# Antibody Fv variants against a Weeksellaceae endonuclease domain-containing protein

The target is an endonuclease domain-containing protein from Weeksellaceae, possibly just one domain of it: MLSEVLFWNQVRARTFHDIDFDRQRIIGNYIVDFYVKTLGLIIEIDGSSHDEKQVYDGIRQTYLESLGLKIFRITDFDVKNNLTLVMKELEDFIIENYRC

The starting antibody Fv, numbered sequentially along each chain: VH: QVQLVQSGAEVKKPGASVKVSCKASGYTFTNYAIHWVRQAPGQGLEWVGWIRLDTGKTFYAQKFRGRVTMTRDTSISTAYMELSRLRSDDTAVYYCARVHVVDDDVTPSFDPWGRGTLVTVSS VL: QAVLTQPPSVSGAPGQRVTISCTGSSSNTGVLNNVHWYQQLPGTAPKLLIYENNKRPSGVPDRFSGSKSGTSASLAITGLQAEDEADYYCQSYDDSGLTFVFGGGTQLTVL

Predicted complex (target, then binder):
């Protein structure tokens, strides 16, 4: 997915605040788009979602929450059109949830 | 080393409430969920629910909804489970357990477990 | 809502191999999700023995092994020893109930 490539180019090789991101990580029965293991942080790019996928997404969300992991969700549209803002929002999320 | 230390045994009368504590050490408390599991004497393990320690969000097995409340105090790394309107069939050992972590990967299994807190409900 | 069925008891002599089954459906596709196994020695808390179907935590001897296929999982214990006498539980995540479910438990007796 193009948005996954665009996001990866911002974070690969520790280029985002020296943080190590994994792509396509398996967590239990699910593959997550990006994962930061030192933070227990999942990053999900929501593509063109369909109504038929809403129940699956709710099941997946509750499963990941039951482990205690944090989830940062971004849209395919925002990654493609507002990437600088996406990266700032991610930075703010990490600061809010891990430093203070 | 990761440890979960639970509060001591309790004896309660029917209709009362009990609050069991689970103090965590050896890891960052808010990174992983705590689950509660109970075991009546001579019986199997019964999952009660989970709490996220970062937000306090909870999810309970349907059998316990309306009677169980899980909370936490992040300043002392302690999770709590409160069960109200106790009945004699609530007599059980109540365990807290953390989701299993291996090399920063999280699995939907439980390790470590607390030693358990016996709650006896009798008149 | 998923039910994980285990035999109530199994037995074996020292040095023998025993297996404990765990049968059910816990996924939205009608199969069994990943299975984890716990050993509970008398008077103690459960201890994680096998996770993710077939993986052993550090300190668990390799005579304990696990497998899963379709709606069934199995715990195998080879070289059976007296200290293996315990209760054994399987556990999985139930997609339909969004819950963590345990099997009813299996009492292992070493003859």
């Amino acid at each position: 997915m193009l948005s996954e490539v665009l996001f990866w180019n911002q974070v690969r090789a520790r280029t985002f605040h020296d943080i190590d991101f994994d792509r396509q990580r398996i967590i239990g029965n699910y593959i997550v788009d990006f994962y930061v293991k030192t933070l227990g942080l999942i990053i999900e790019i929501d593509g063109s979602s369909h109504d038929e996928k809403q129940v699956y997404d709710g099941i997946r969300q509750t499963y990941l929450e039951s482990l205690g992991l944090k989830i940062f969700r971004i849209t395919d549209f925002d990654v493609k059109n507002n990437l600088t803002l996406v990266m700032k929002e991610l930075e703010d999320f990490i600061i809010e949830n891990y430093r203070c | 080393q990761v440890q979960l230390v639970q509060s001591g045994a309790e004896v309660k009368k029917p209709g009362a409430s009990v609050k069991v504590s689970c103090k965590a050490s050896g890891y960052t408390f808010t990174n992983y969920a705590i689950h509660w599991v109970r075991q009546a004497p001579g019986q199997g393990l019964e999952w009660v629910g989970w709490i996220r320690l970062d937000t306090g969000k909870t999810f309970y097995a349907q059998k316990f909804r309306g009677r169980v409340t899980m909370t936490r105090d992040t300043s002392i790394s302690t999770a709590y489970m409160e069960l109200s309107r106790l009945r004699s069939d609530d007599t059980a050992v109540y365990y807290c357990a953390r989701v299993h972590v291996v090399d920063d990967d999280v699995t939907p299994s439980f390790d470590p477990w607390g030693r358990g807190t016996l709650v006896t409900v009798s008149s | 809502q998923a039910v994980l069925t285990q035999p109530p008891s199994v037995s074996g002599a020292p040095g023998q191999r025993v297996t404990i089954s765990c049968t059910g459906s816990s996924s939205n596709t009608g199969v069994l999700n990943n299975v984890h196994w716990y050993q509970q020695l008398p008077g103690t808390a459960p201890k994680l023995l096998i996770y993710e179907n077939n993986k052993r935590p550090s300190g668990v001897p390799d005579r304990f092994s696990g497998s899963k296929s379709g709606t069934s999982a199995s715990l195998a214990i080879t070289g059976l020893q007296a200290e293996d006498e315990a209760d054994y539980y399987c556990q999985s995540y139930d997609d339909s109930g969004l819950t963590f479910v345990f099997g009813g438990g299996t009492q292992l007796t070493v003859l």

All structures here, and all verdicts on whether an edit strengthens, weakens or maintains binding, are computed rather than measured.

## Heavy-chain Ile57 and Tyr107

With isoleucine in place of Lys57 and tyrosine in place of Thr107 in the heavy chain, the mutant greatly underperforms the starting design, the initial reference, in silico. Lys57 forms a salt bridge with target Glu65, while Thr107 only grazes target Leu67. The mutant cannot be placed reliably on the target. Losing the charge pair or adding a bulky ring could each be responsible.

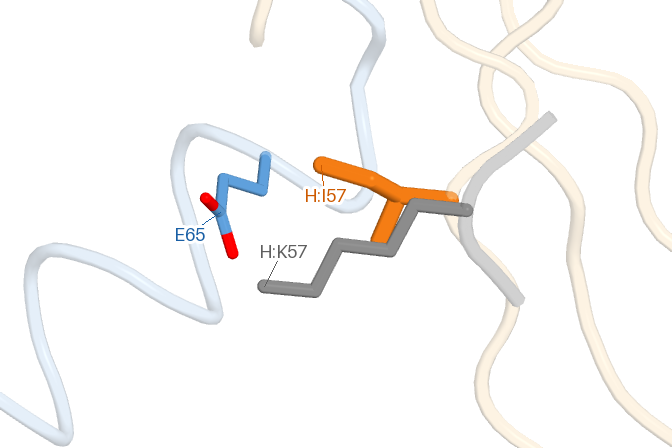
Isoleucine (orange) in place of heavy-chain Lys57 (gray), overlaid on the reference pose, with target Glu65 (blue). The close-ups each come from a single predicted structure, whose polar contacts are dashed; the discussion ignores those that don't recur across predictions.

## Heavy-chain Glu33 and Glu104

Glutamate in place of both heavy-chain Ala33 and Asp104 underperforms the reference in silico by a wide margin. Ala33 rests against target Leu67, their backbones sharing a hydrogen bond. Asp104 contacts target Lys37 and uses its backbone to hydrogen-bond to target Tyr35. No dependable complex emerges for the mutant. A charged group may fit poorly beside Leu67, though the two edits are not separated.

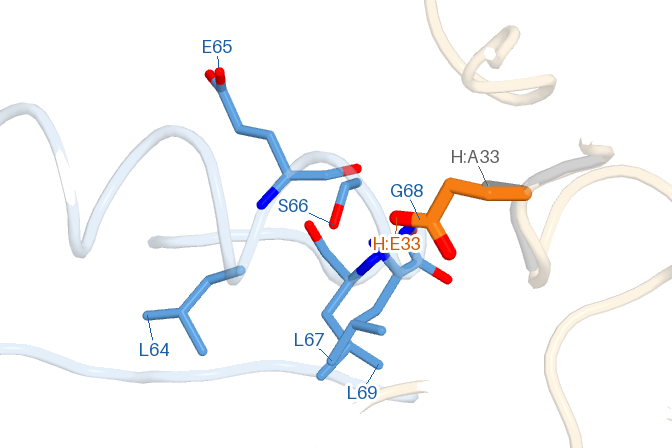
Glutamate in place of heavy-chain Ala33, overlaid on the reference pose, with target Leu64 through Leu69.

## Heavy-chain Tyr99

Tyrosine in place of heavy-chain Val99 underperforms in silico. Either residue contacts target Leu67, but with tyrosine, heavy-chain Val106 loses its contact with Leu67 and heavy-chain Pro108 loses target Tyr63. The larger side chain probably displaces its neighbors from this hydrophobic patch.

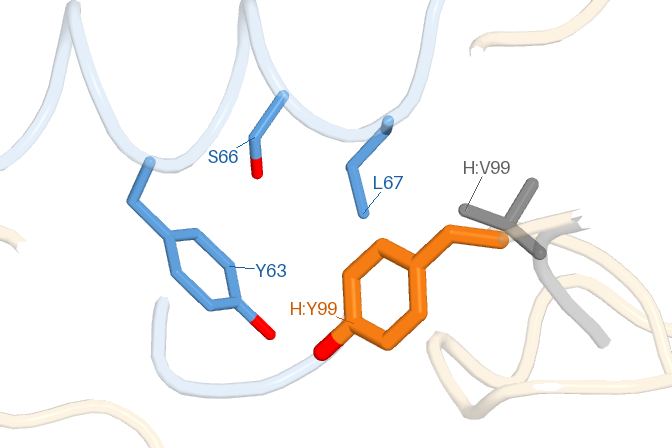
Tyrosine in place of heavy-chain Val99, with target Tyr63, Ser66 and Leu67.

## Heavy-chain Ile106, light-chain Phe93 and Phe95

This mutant has isoleucine in place of heavy-chain Val106 and phenylalanine in place of both light-chain Tyr93 and Asp95, and it underperforms in silico. Ile106 still meets target Leu67 and Leu69, and Phe93 still meets target Tyr63. Phe95 keeps target Ile59 and adds target Tyr30, while the backbone of light-chain Leu32 gains a hydrogen bond to target Asn29. These retained and added contacts do not explain the decline.

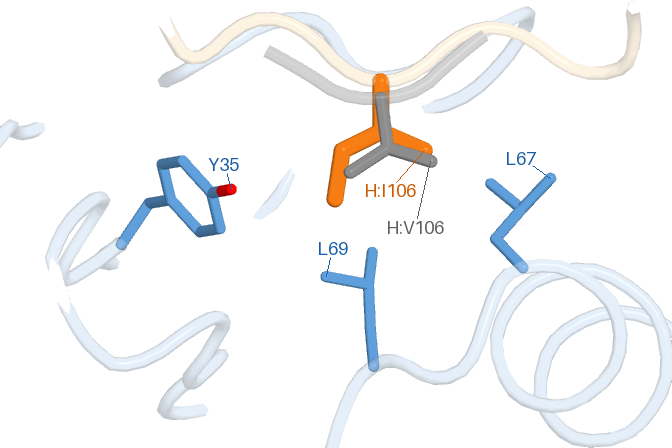
Isoleucine in place of heavy-chain Val106, with target Tyr35, Leu67 and Leu69.

## Heavy-chain Ile52, light-chain Phe93

Isoleucine in place of heavy-chain Arg52, paired with phenylalanine in place of light-chain Tyr93, underperforms severely in silico. In the reference, Arg52 lies against target Gly68 and hydrogen-bonds to the target backbone at Glu65 and Leu69, while Tyr93 contacts target Tyr63. The mutant's placement is uncertain. An isoleucine side chain cannot donate those hydrogen bonds, which plausibly contributes.

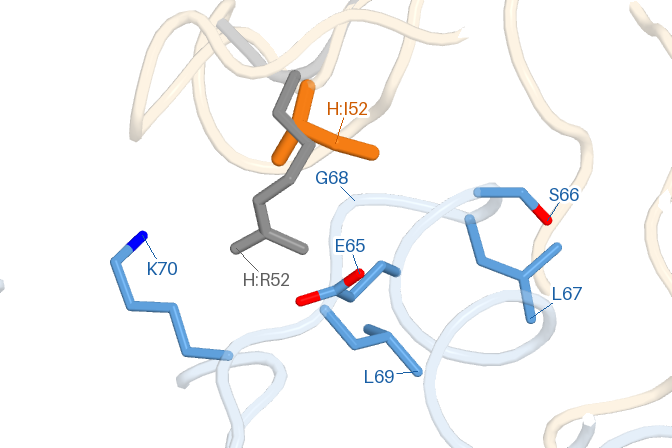
Isoleucine in place of heavy-chain Arg52, overlaid on the reference pose, with target Glu65 through Lys70.

## Heavy-chain Gly54, light-chain Trp93

Given glycine in place of heavy-chain Asp54 and tryptophan in place of light-chain Tyr93, the antibody greatly underperforms in silico. Glycine removes the salt bridge to target Lys70, and tryptophan needs more room than tyrosine beside target Tyr63. Either could matter, but there is no trustworthy model of the new contacts.

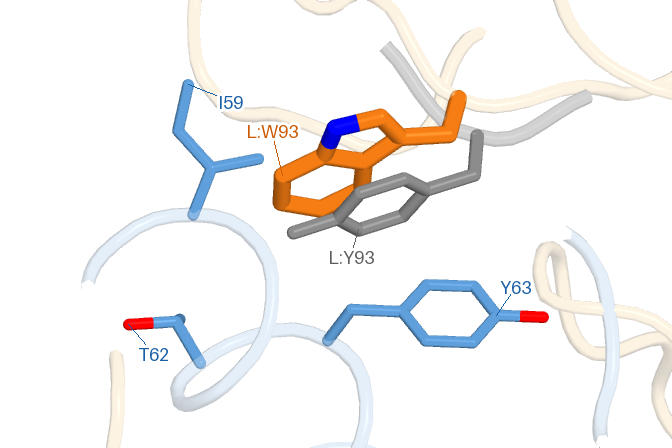
Tryptophan in place of light-chain Tyr93, overlaid on the reference pose, with target Ile59, Thr62 and Tyr63.

## Heavy-chain Tyr54 and Met104, light-chain His98

Here the edits are tyrosine in place of heavy-chain Asp54, methionine in place of heavy-chain Asp104 and histidine in place of light-chain Leu98. In silico, the mutant underperforms heavily. The original aspartates sit against target Lys70 and Lys37 respectively, and the leucine covers target Ile59 and Thr62. No reliable binding mode is found. Removing negative charge near two lysines may hurt, as may the histidine ring.

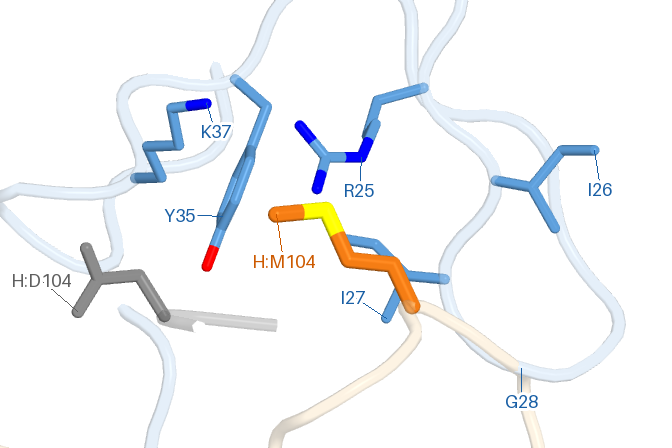
Methionine in place of heavy-chain Asp104, overlaid on the reference pose, with target residues including Arg25, Tyr35 and Lys37.

## Heavy-chain Arg31

Arginine in place of heavy-chain Asn31 outperforms the starting design in silico and becomes the reference. Asparagine only brushes target Gly68, whereas arginine hydrogen-bonds to the backbone of target Lys37 and lies against target Leu39. Its long stem and hydrogen-donating tip appear to reach surface that asparagine cannot, outweighing the loss of heavy-chain Asp54's packing against target Lys70.

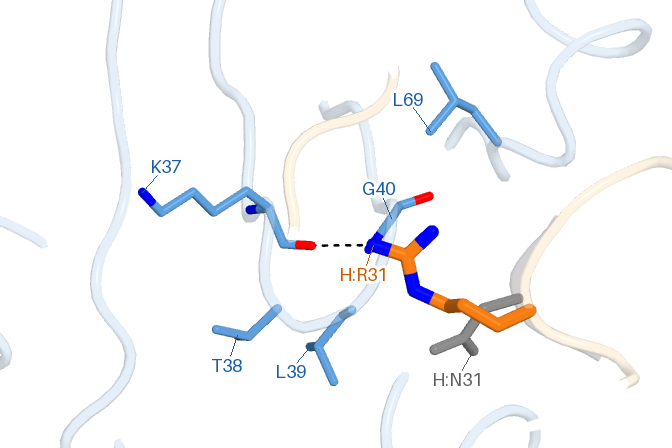
Arginine in place of heavy-chain Asn31, with target Lys37 through Gly40 and Leu69.

## Heavy-chain Asn52, light-chain Tyr100

With asparagine in place of heavy-chain Arg52 and tyrosine in place of light-chain Phe100, the mutant outperforms the reference in silico, and both edits carry forward. Asn52 preserves the hydrogen bonds to the target backbone at Glu65 and Leu69 and the contact with Gly68, without holding a positive charge near target Lys70. Tyr100 stays against target Ser66 and adds a hydrogen bond to it.

Elsewhere, heavy-chain Arg31 picks up target Gly40, and heavy-chain Asp54 settles back against Lys70. Reduced repulsion and the added hydroxyl are both plausible benefits, but their shares are unknown.

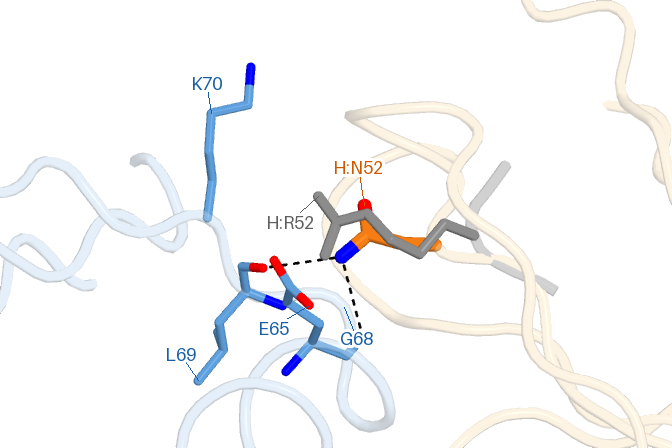
Asparagine in place of heavy-chain Arg52, with target Glu65, Gly68, Leu69 and Lys70.

## Heavy-chain Lys33

Lysine in place of heavy-chain Ala33 underperforms drastically in silico. Alanine sits close enough to target Leu67 for their backbones to hydrogen-bond, and the lysine mutant yields no convincing complex. Together with the earlier glutamate mutant, this suggests there is no room for a long side chain of either charge.

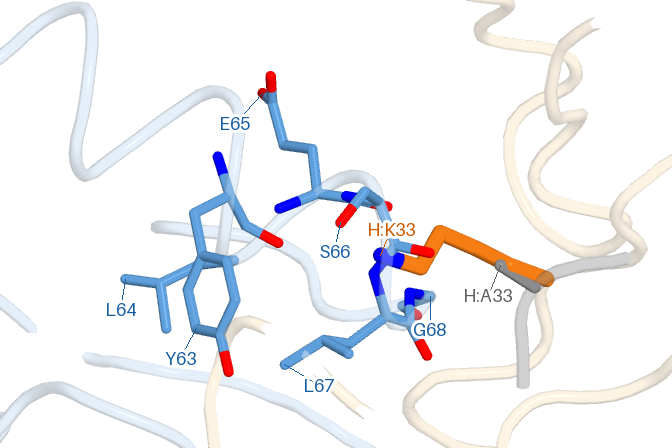
Lysine in place of heavy-chain Ala33, overlaid on the reference pose, with target Tyr63 through Gly68.

## Heavy-chain Asp55 and Phe105

A heavy chain with aspartate in place of Thr55 and phenylalanine in place of Asp105 underperforms in silico. Thr55 leans on target Lys70, but Asp55 finds no consistent partner. Phe105 trades the salt bridge with target Arg25 for a glancing touch on target Ile26. Both losses may contribute.

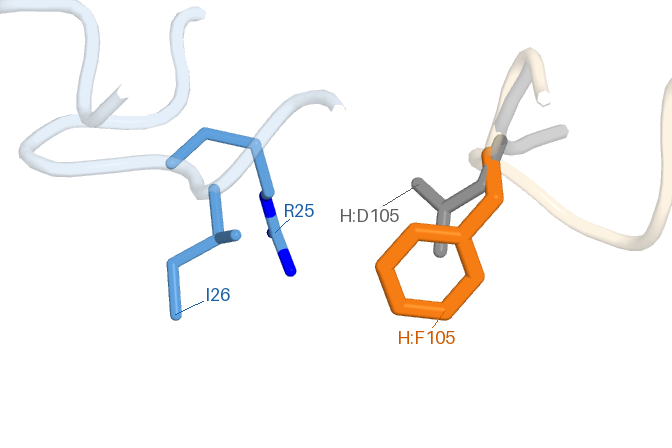
Phenylalanine in place of heavy-chain Asp105, with target Arg25 and Ile26.

## Heavy-chain Glu105 and Asp108, light-chain Gly32

Glutamate in place of heavy-chain Asp105, aspartate in place of heavy-chain Pro108 and glycine in place of light-chain Leu32 together underperform in silico. The antibody is modelled in a different pose. Position 108 leaves target Tyr63 and takes over the salt bridge to target Arg25 from position 105, which now lies against target Leu67. Gly32 skims target Lys37 and Thr38, whereas leucine had no stable contact. Keeping the charge pair apparently does not compensate for the rearrangement.

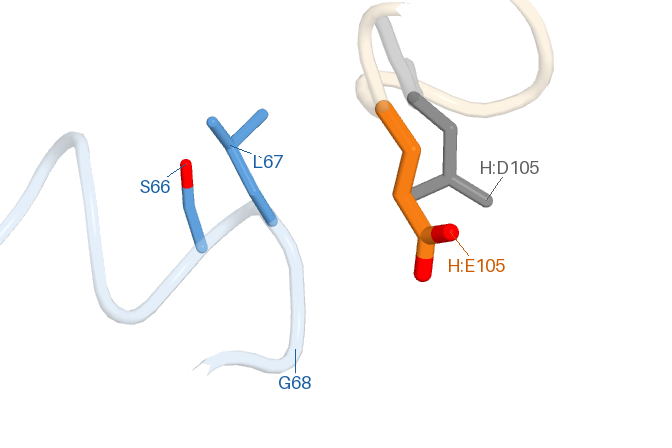
Glutamate in place of heavy-chain Asp105, with the reference overlaid on the new pose beside target Ser66, Leu67 and Gly68.

## Heavy-chain Leu31, Arg32 and Asp108

This mutant carries leucine in place of Arg31, arginine in place of Tyr32 and aspartate in place of Pro108, all heavy-chain, and greatly underperforms in silico. The pose shifts. Position 31 gives up its hydrogen bonds to target Tyr35 and Lys37 and its contacts with Leu39 and Gly40, instead bonding through its backbone to target Asn29. Position 32 grazes Asn29 rather than target Leu67 and Gly68.

Asp108 again exchanges target Tyr63 for Arg25. An acid here may pull the antibody out of position, although it is never tested alone.

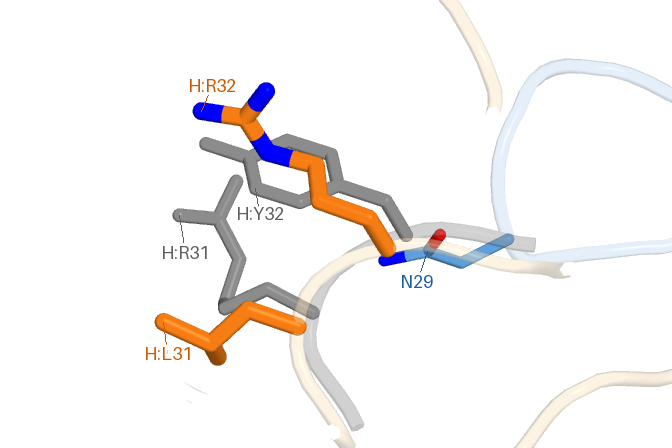
Leucine in place of heavy-chain Arg31 and arginine in place of Tyr32, with the reference overlaid on the new pose beside target Asn29.

## Heavy-chain Phe32

Phenylalanine in place of heavy-chain Tyr32 roughly matches the reference in silico and is not kept. Both rings make only marginal contact with target Leu67 and Gly68, so the hydroxyl seems to contribute little.

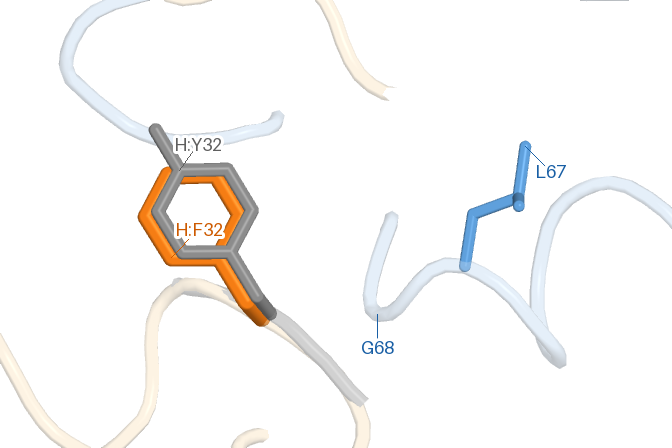
Phenylalanine in place of heavy-chain Tyr32, with target Leu67 and Gly68.

## Heavy-chain Ser35, Ser59 and Trp104

With serine in place of both His35 and Phe59, and tryptophan in place of Asp104, this heavy-chain mutant underperforms in silico by a large margin. In the reference, His35 hydrogen-bonds to the backbone of target Ser66, Phe59 covers target Thr62, and Asp104 meets target Lys37. The mutant's binding mode is unresolved. The serines may be too short to maintain their contacts, and tryptophan may be too bulky.

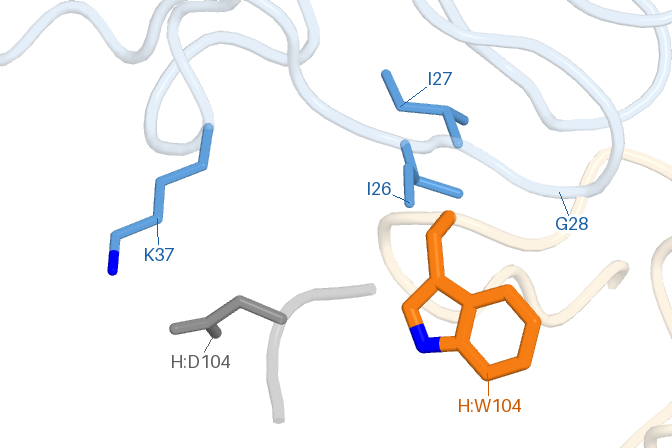
Tryptophan in place of heavy-chain Asp104, overlaid on the reference pose, with target Ile26, Ile27, Gly28 and Lys37.

## Heavy-chain Leu99, light-chain Phe93

Leucine in place of heavy-chain Val99, combined with phenylalanine in place of light-chain Tyr93, underperforms in silico. Their respective contacts with target Leu67 and Tyr63 persist, leaving no obvious cause. A size limit at position 99 would agree with the tyrosine result there, but every mutant containing Phe93 also underperforms.

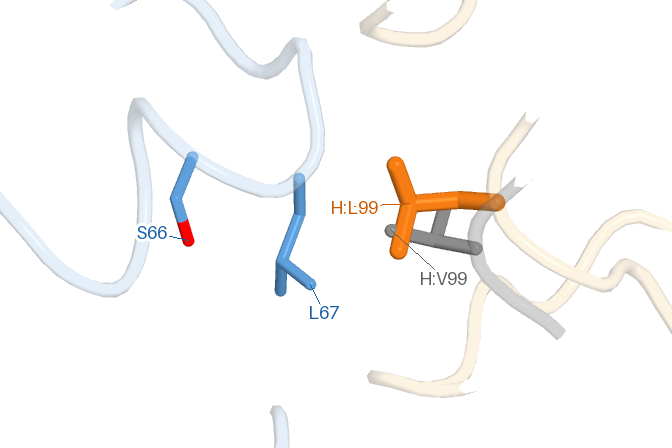
Leucine in place of heavy-chain Val99, with target Ser66 and Leu67.

## Heavy-chain Leu32

Leucine in place of heavy-chain Tyr32 performs about level with the reference in silico, and tyrosine stays. The faint contact with target Leu67 and Gly68 remains, while heavy-chain Arg31 swaps a contact with target Gly40 for one with Thr38. Position 32 apparently does not need an aromatic ring.

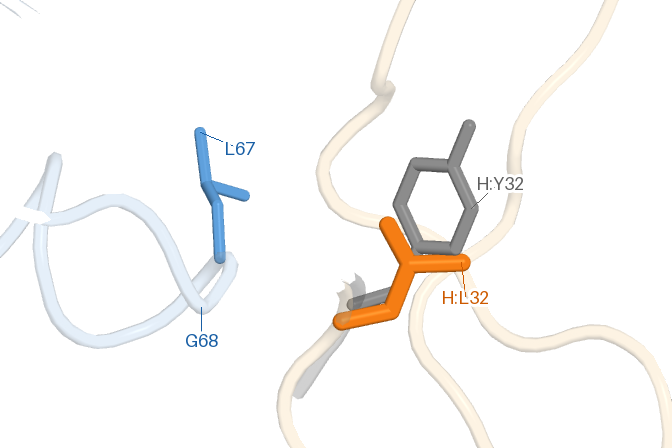
Leucine in place of heavy-chain Tyr32, with target Leu67 and Gly68.

## Heavy-chain Arg28 and Ala108, light-chain Asn98

The edits are arginine in place of heavy-chain Thr28, alanine in place of heavy-chain Pro108 and asparagine in place of light-chain Leu98. This mutant outperforms the reference in silico and replaces it. Thr28 has no lasting target contact, whereas Arg28 hydrogen-bonds to the backbone of target Thr38. Ala108 keeps proline's contact with target Tyr63. Asn98 remains against target Ile59 and Thr62 and adds a hydrogen bond to the Ile59 backbone. The new hydrogen bonds may explain the gain, but no single edit can be credited.

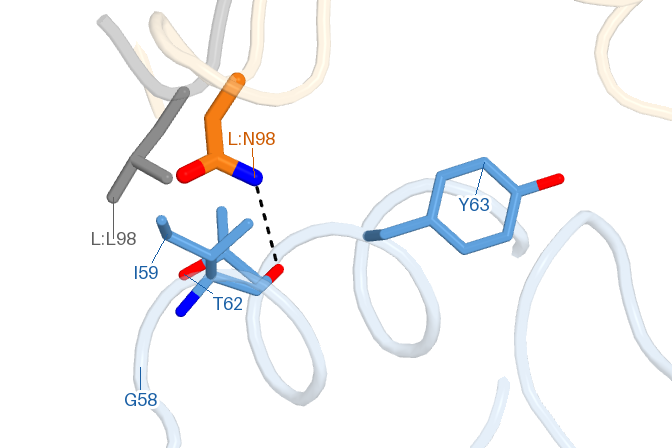
Asparagine in place of light-chain Leu98, with target Gly58, Ile59, Thr62 and Tyr63.

## The combined edits and what the target favors

The best design overall carries heavy-chain Arg28, Arg31, Asn52 and Ala108 with light-chain Asn98 and Tyr100. It far outperforms the starting design in silico, and its interface is predicted with confidence.

Its sequence: VH: QVQLVQSGAEVKKPGASVKVSCKASGYRFTRYAIHWVRQAPGQGLEWVGWINLDTGKTFYAQKFRGRVTMTRDTSISTAYMELSRLRSDDTAVYYCARVHVVDDDVTASFDPWGRGTLVTVSS VL: QAVLTQPPSVSGAPGQRVTISCTGSSSNTGVLNNVHWYQQLPGTAPKLLIYENNKRPSGVPDRFSGSKSGTSASLAITGLQAEDEADYYCQSYDDSGNTYVFGGGTQLTVL

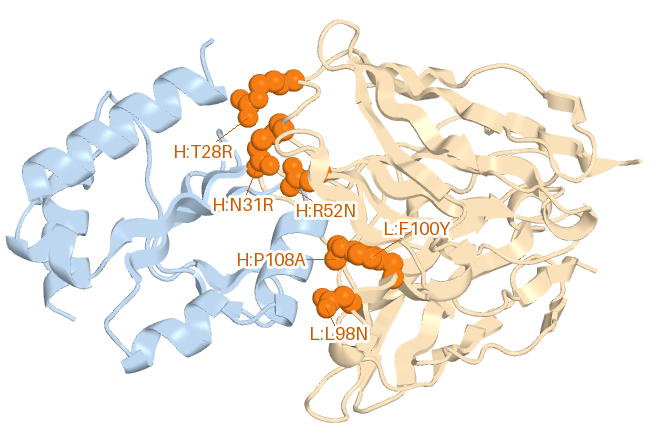
The whole final complex, with the target pale blue, the antibody pale orange and side chains that differ from the start as orange spheres.

The predictions favor compact nonpolar side chains around target Leu67 and Tyr63: heavy-chain Ala33, Val99, Val106 and alanine or proline at 108, alongside the ring of light-chain Tyr93. Heavy-chain Trp50 and Phe59 add aromatic packing on the same target helix.

Around this core, they favor hydrogen-bond donors that reach the target backbone: heavy-chain Arg28, Arg31, His35 and Asn52, and light-chain Asn98. Of these, only Arg31 is supported by an isolated edit. Light-chain Tyr100 adds a hydrogen bond to target Ser66. The favored designs also keep three salt bridges, from heavy-chain Asp54, Lys57 and Asp105 to target Lys70, Glu65 and Arg25 respectively. Heavy-chain position 32 accepts tyrosine, phenylalanine or leucine about equally.

In the heavy chain, the predictions argue most directly against a long charged residue at 33 or a bulky one at 99. On the weaker evidence of combined edits, they also disfavor a nonpolar residue at 52, aspartate at 108, replacing Asp104 and giving up any of the salt bridges.